# A nanobody against a glutaredoxin domain

The starting design was a nanobody that lay against one helix and the neighbouring strands of a glutaredoxin domain-containing protein from Actinomycetota. Structures and binding outcomes alike came from computation, and none were measured.

Target: MSEVIFYGADWCSDCRRSKAQLNELGVKYELRDVEKEPEFAIQSELVAGRKNIPVILFEDGKFLVEPSNIQLADALRERGLIA

Starting binder: QVQLQESGGGLVQAGGSLRLSCAASERSLIILDAGWFRQGPGKEREFAAAILESGDGTYYADSVKGRFTISRDNDKNTVYLQMNSLKPDDTAVYYCAAQVIDPGKSRDDGPGAFYWGQGTQVTVSS

Predicted structure:
């Protein structure tokens, strides 16, 4: 059950920040490492229309690219994933 | 409300072919980068094929490479997936997914608008 899909890489500081936020908030996500699996890099670019990461994709098809902590929290709250 | 609509699914015997189509629900909408994903029974949705405007390339999952061909017709604003040499393991709901823009209207101006179709069932019998 992948309500949140996270495209990112370990070297990416924005990816580490957004993952830390998801972990702190207790939100489950499926990590798709774009460096370890080349197909995930293709998928991330397909979703976002550009190569920037992280890309966070929700079940309703909306996504965020390099979101601030406020933007990510708002998107999670809108979807009932946090209070 | 933007929708992508798939067509062309159905029941086919192993070894057969199908062509899936994906179009935006409104004629004013433009499909940019597009792809096909599939979800087999009891499995998670997985990538099958993509056609990216940036980079002018097509990409395929290893499981479909050589058998599936993604293409687009810009005059019809439609994306296709030609599926040849179908196997029972190809049985899945196939979803079109794409970046879609409305150059004249945008209510949701966030960093992106990526949409999924409702899915079309492909069933390959042995």
């Amino acid at each position: 059950m992948s309500e949140v899909i996270f495209y990112g890489a370990d070297w990416c500081s924005d990816c580490r920040r957004s993952k830390a936020q998801l972990n702190e908030l207790g939100v489950k996500y499926e990590l798709r490492d774009v460096e370890k699996e080349p197909e995930f890099a293709i998928q991330s670019e397909l979703v976002a229309g550009r190569k920037n990461i992280p890309v966070i994709l929700f079940e309703d098809g909306k996504f965020l690219v390099e979101p601030s902590n406020i933007q990510l929290a708002d998107a999670l709250r809108e979807r009932g994933l946090i209070a | 409300q933007v929708q992508l609509q798939e067509s062309g699914g159905g029941l086919v015997q192993a070894g057969g072919s199908l062509r899936l189509s994906c179009a935006a629900s409104e004629r004013s909408l433009i499909i940019l980068d597009a792809g096909w994903f599939r979800q087999g029974p009891g499995k998670e949705r997985e990538f099958a094929a993509a056609i990216l405007e940036s980079g002018d390339g097509t990409y395929y999952a290893d499981s479909v490479k050589g058998r599936f061909t993604i293409s687009r017709d810009n005059d019809k604003n439609t994306v296709y997936l030609q599926m040849n040499s179908l196997k029972p393991d190809d049985t899945a709901v196939y979803y079109c997914a794409a970046q879609v823009i409305d150059p004249g209207k945008s209510r949701d101006d966030g960093p992106g608008a990526f949409y999924w179709g409702q899915g079309t069932q492909v069933t390959v019998s042995s």

Residues are numbered sequentially along each chain, without an antibody scheme. The binder's framework residues Phe37 and Phe47, with Leu52 and Tyr59 of CDR2, covered the target's helix at Ile42, Gln43, Glu45 and Leu46, while binder Ser54 hydrogen-bonded to Glu45. In CDR3, Gln99 bonded to the backbone of target Val47, and Phe114 rested on target Leu46, Val47 and Leu57. Each mutant was compared with the reference, the best design up to that point.

## CDR3 and CDR1 between helix and strands

With Q99R, the binder was predicted to bind the target far more tightly. Arginine kept the hydrogen bond to the target's Val47 backbone and also reached Ala48 and Phe63. Its long side chain probably covered nonpolar surface that glutamine had left open. This mutant became the reference.

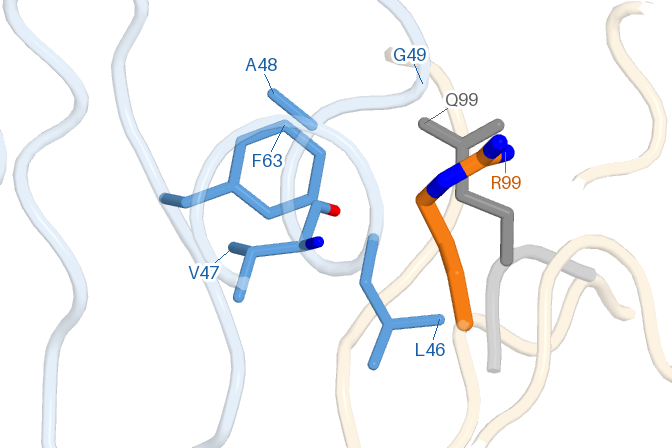
Q99R beside target Val47, Ala48 and Phe63, with the old side chain gray, the new one orange and target residues blue. Throughout, dashed lines are the polar contacts of just the one model drawn; only those that persist from model to model count as bonds in the text.

With A34V+F114V introduced, predicted affinity fell sharply. Binder Ala34 had only grazed target Leu46, whereas Phe114 had touched Leu46, Val47 and Leu57 and shared a backbone hydrogen bond with Gly61. The mutant could not be placed reliably. Losing the aromatic ring was a plausible cause, but crowding at position 34 could not be excluded.

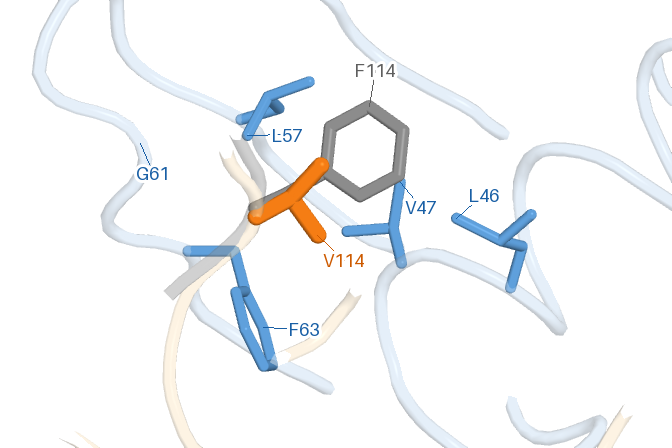
F114V with target Leu46, Val47, Leu57 and Gly61.

Under R99Q+A113S, modelled binding was much worse. Gln99 bonded to the backbone of target Val47 and Ala48 but lacked arginine's contact with Phe63. Ser113 traded alanine's fit against target Gly61 and Lys62 for a hydrogen bond to Lys62. The added bonds apparently did not make up for the lost packing.

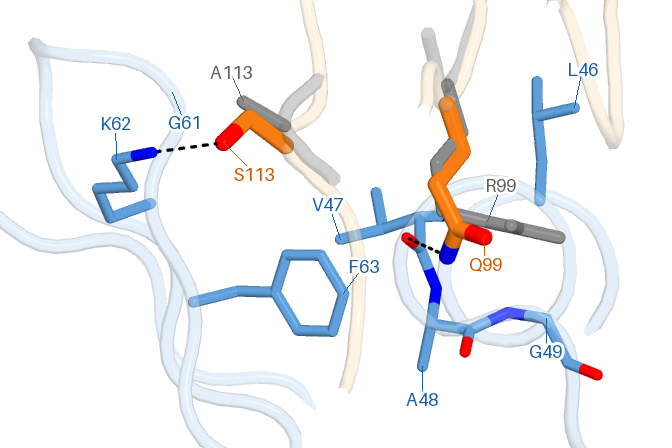
R99Q+A113S with target Val47, Ala48, Lys62 and Phe63.

Between the reference and D33E+A113V, the better predicted binder was the mutant. Binder Asp33 had brushed target Glu45, Leu46 and Gly49; glutamate, one methylene longer, settled against Leu46 and Gly49. Val113 met Gly61 and Lys62 as alanine had, and Arg99 lost its bond to Val47. Either larger side chain may have improved the fit, and both were carried forward.

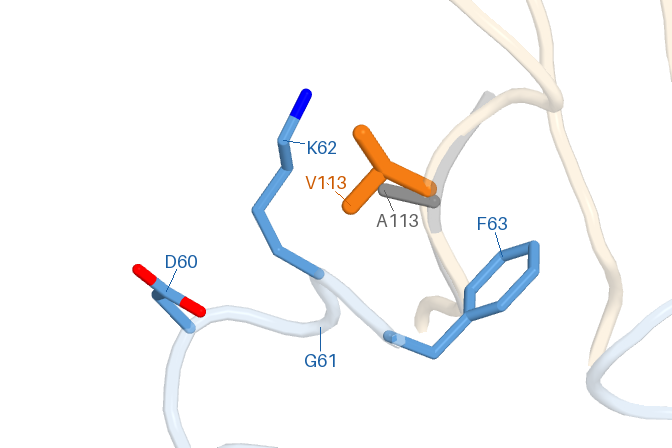
A113V with target Asp60, Gly61, Lys62 and Phe63.

With R99Q alone, the binder was expected to hold the target far less tightly. Arg99 had lain against target Ala48 and Phe63. Glutamine still touched Phe63 and bonded to the Val47 and Ala48 backbone, so merely reaching the ring was not enough. Arginine's greater contact area or its charge may have mattered.

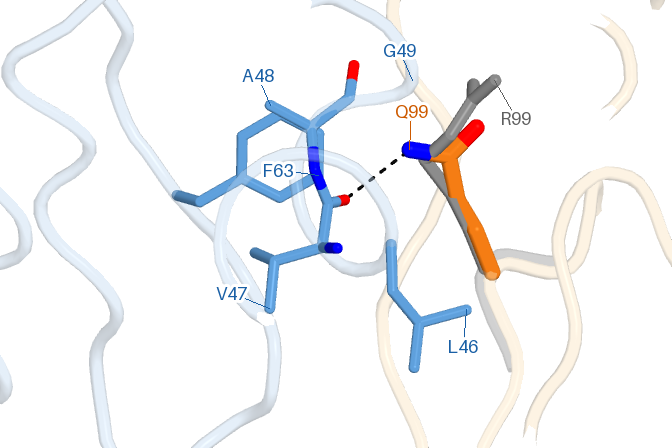
R99Q with target Val47, Ala48 and Phe63.

## The loops around the rim

With E53A introduced, computed affinity fell. Neither glutamate nor alanine at this CDR2 position made a lasting contact with the target, so the contacts left the loss unexplained.

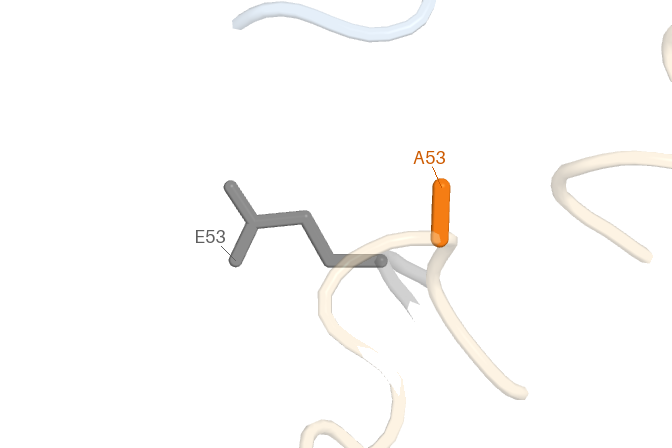
E53A, with no target residue near enough to be drawn.

Under E33S+R99Q, predicted binding was far worse. Ser33 only skimmed target Leu46, where glutamate had met both Leu46 and Gly49. Gln99 again formed its backbone bonds and touched Phe63. Since R99Q had been costly by itself, the serine's share was unclear.

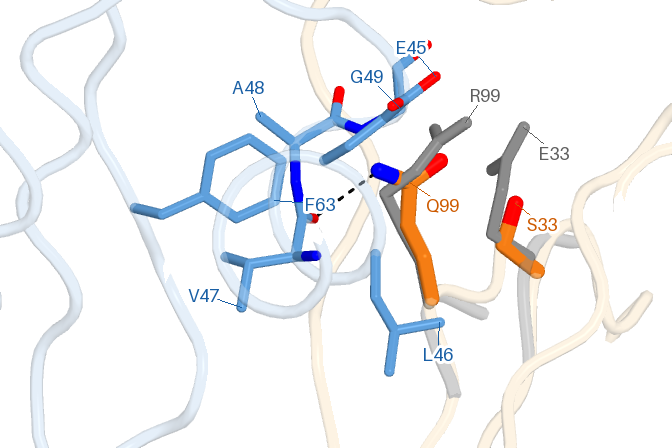
E33S+R99Q with target Leu46, Val47, Ala48, Gly49 and Phe63.

Of the reference and S106G+G110D, the predictions favored the mutant. Neither CDR3 position touched the target consistently before or after, but binder Phe114 gained contact with target Gly61. A shift in loop shape may have seated the ring better, though neither edit could be credited alone. Both entered the reference.

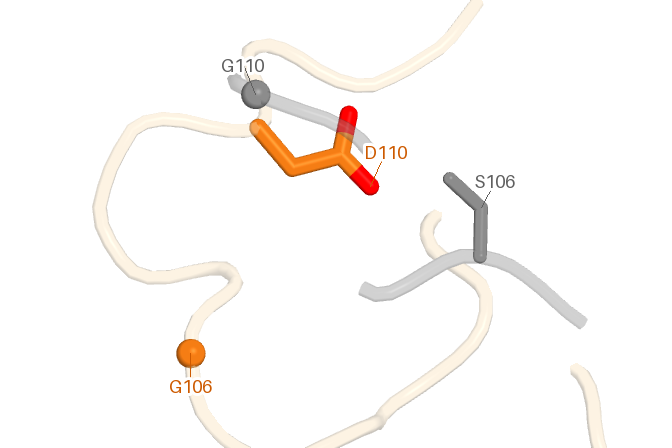
S106G+G110D, with the old binder laid onto the new pose and no target residue near enough to be drawn.

## The end of the target helix

With R99Q in this new background, the binder was modelled as binding far less tightly. Glutamine bonded to the backbone of target Val47 and Ala48 but gave up arginine's packing against Ala48 and Phe63. The edited loop evidently still depended on arginine.

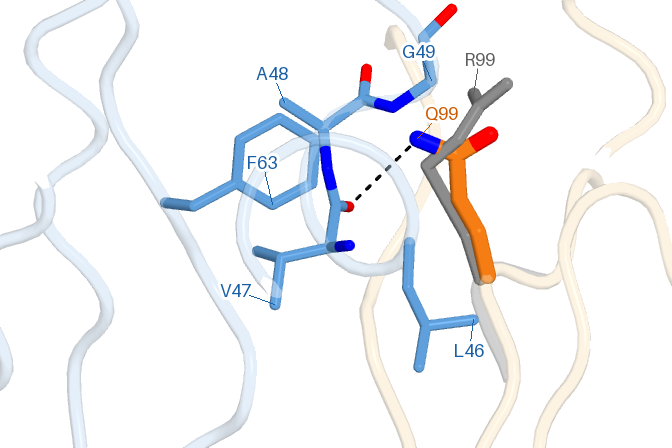
R99Q near target Val47, Ala48 and Phe63.

With E33S introduced alone, predicted affinity fell. Serine hydrogen-bonded to the backbone of target Leu46 in place of glutamate's contacts with Leu46 and Gly49. Binder Ser54 also lost its bond to Glu45, and Phe114 its contact with Gly61. The longer side chain may therefore have helped position the whole binder.

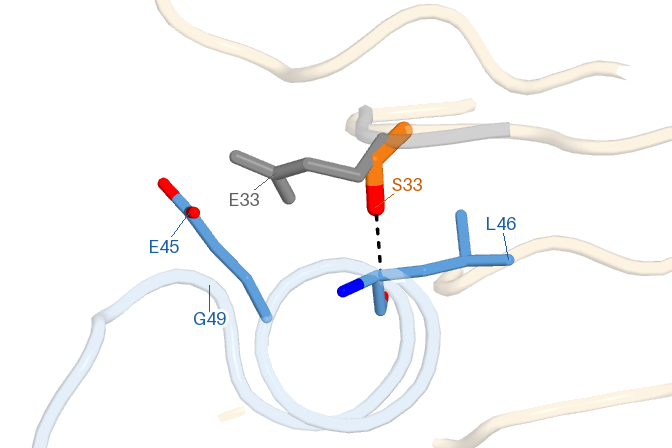
E33S with target Glu45, Leu46 and Gly49.

Under R99Q+V113S, computed binding was much worse. Gln99 once more exchanged packing for backbone bonds. Ser113 touched and hydrogen-bonded to target Lys62, whereas valine had rested on Gly61, and binder Phe114 also lost Gly61. Serine did not rescue R99Q, but its own effect remained unknown.

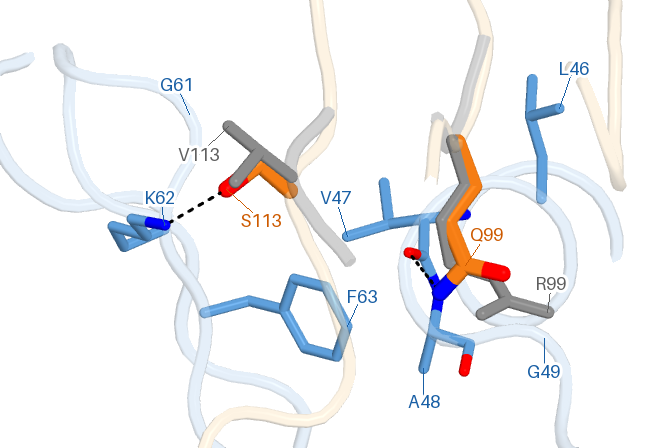
R99Q+V113S with target Val47, Ala48, Gly61, Lys62 and Phe63.

## The helix face and the adjoining strand

Between the reference and L52S, the better predicted binder was the reference, by a wide margin. Leucine had covered target Glu45 and Leu46, while serine made no lasting contact. Binder Glu33 lost Gly49, Ser54 lost Glu45 and Tyr59 lost Ile42, although Phe47 gained a backbone hydrogen bond to target Glu39. Leucine's nonpolar bulk seemed to hold CDR2 against the helix.

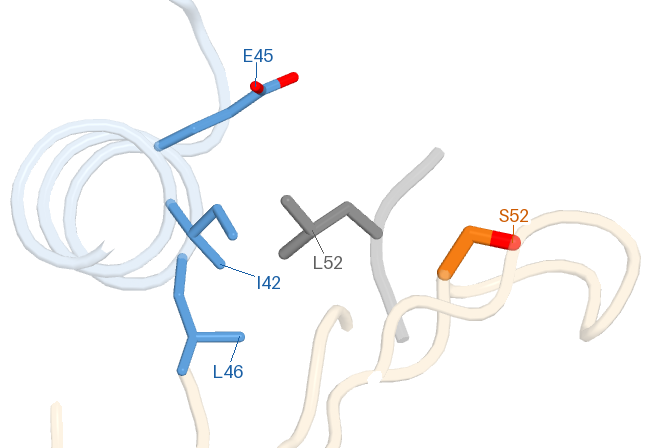
L52S with target Ile42, Glu45 and Leu46.

With G112R, the binder was predicted to bind far less tightly. Glycine had sat just within reach of target Phe63, and the mutant had no dependable pose. Arginine may have crowded the strand, or CDR3 may have needed glycine's backbone freedom.

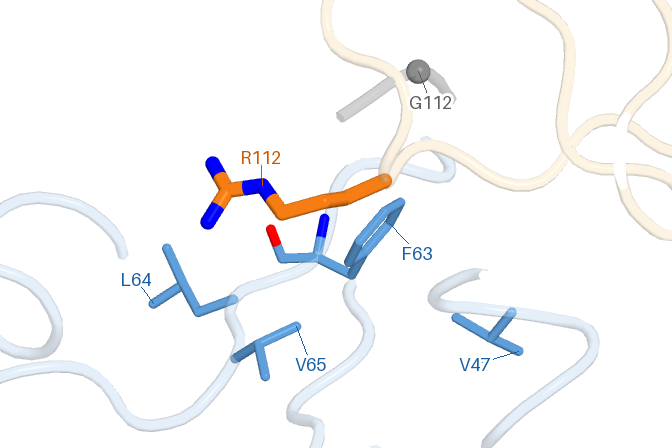
G112R laid onto the earlier design's pose, with target Val47, Phe63, Leu64 and Val65.

With E33V introduced, modelled affinity dropped steeply. Glutamate had rested against target Leu46 and Gly49, but with valine the binder's position became uncertain. Greater hydrophobicity was apparently no substitute for reach, and branching close to the backbone may have hindered the fit further.

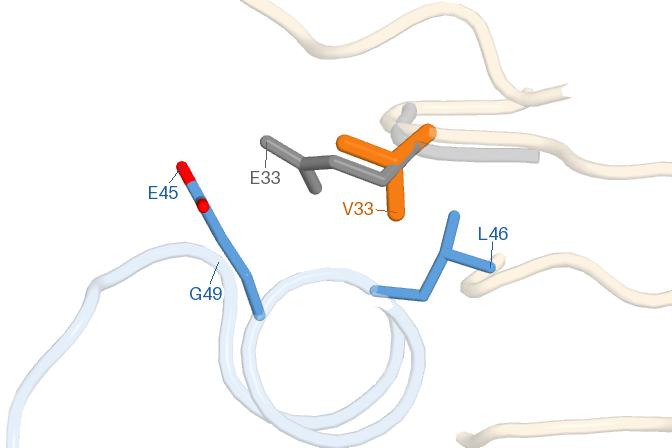
E33V with target Glu45, Leu46 and Gly49.

Under E33S+G112R, predicted binding was far worse. No trustworthy arrangement replaced the contacts of binder Glu33 with target Leu46 and Gly49, or the slight touch of Gly112 on Phe63. Each edit had been unfavorable alone, and G112R had sufficed to unsettle the pose.

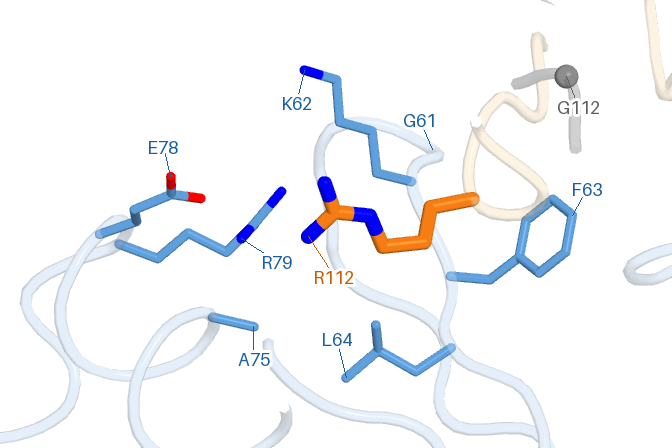
G112R laid onto the earlier design's pose, with target Lys62, Phe63, Leu64, Glu78 and Arg79.

Of the reference and G35I, the reference was expected to bind far better. Binder Gly35 had made glancing contact with target Leu46, and the isoleucine mutant could not be positioned with confidence. Glycine probably left room for Leu46 that a bulky side chain would fill.

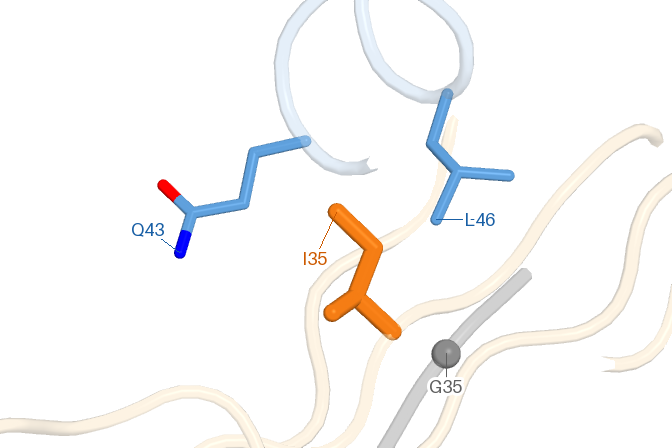
G35I with target Gln43 and Leu46.

## The whole interface

The best design carried D33E+Q99R+S106G+G110D+A113V. It was predicted to bind far better than the starting design, with a confidently modelled interface.

Final binder: QVQLQESGGGLVQAGGSLRLSCAASERSLIILEAGWFRQGPGKEREFAAAILESGDGTYYADSVKGRFTISRDNDKNTVYLQMNSLKPDDTAVYYCAARVIDPGKGRDDDPGVFYWGQGTQVTVSS

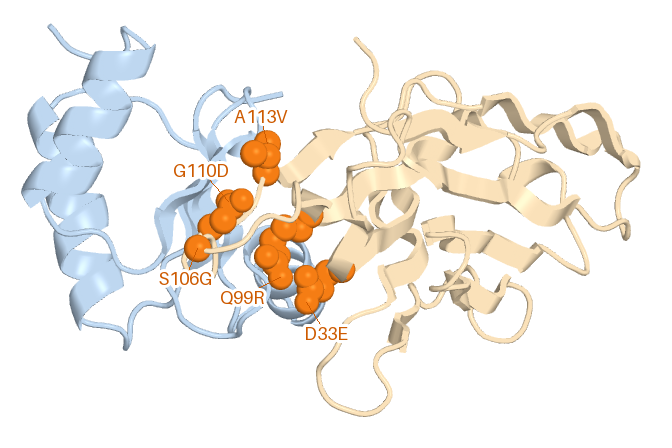
The final complex, with the target pale blue, the binder pale orange and side chains that differ from the start as orange spheres.

The predictions favored a binder that closely surrounded target Leu46, using Glu33, Phe37, Leu52 and Phe114. Position 52 called for nonpolar bulk, and position 33 did better with long glutamate than with serine or valine. Binder Phe47 and Tyr59 covered target Ile42 and Ser54 bonded to Glu45, though these three were never varied.

Toward the strands, the clearest preference was for Arg99 across target Ala48 and Phe63. Binder Pro111 also met Phe63, Val113 met Gly61, and Phe114 bridged helix and strand while keeping a backbone bond to Gly61. The aromatic ring at 114 and the valine at 113 looked worth retaining, although neither was tested alone. Away from the contacts, the predictions favored Glu53 and the Gly106 and Asp110 pair. They disfavored bulky replacements for Gly35 or Gly112, and trading well-fitted side chains for shorter polar ones, even when those added hydrogen bonds.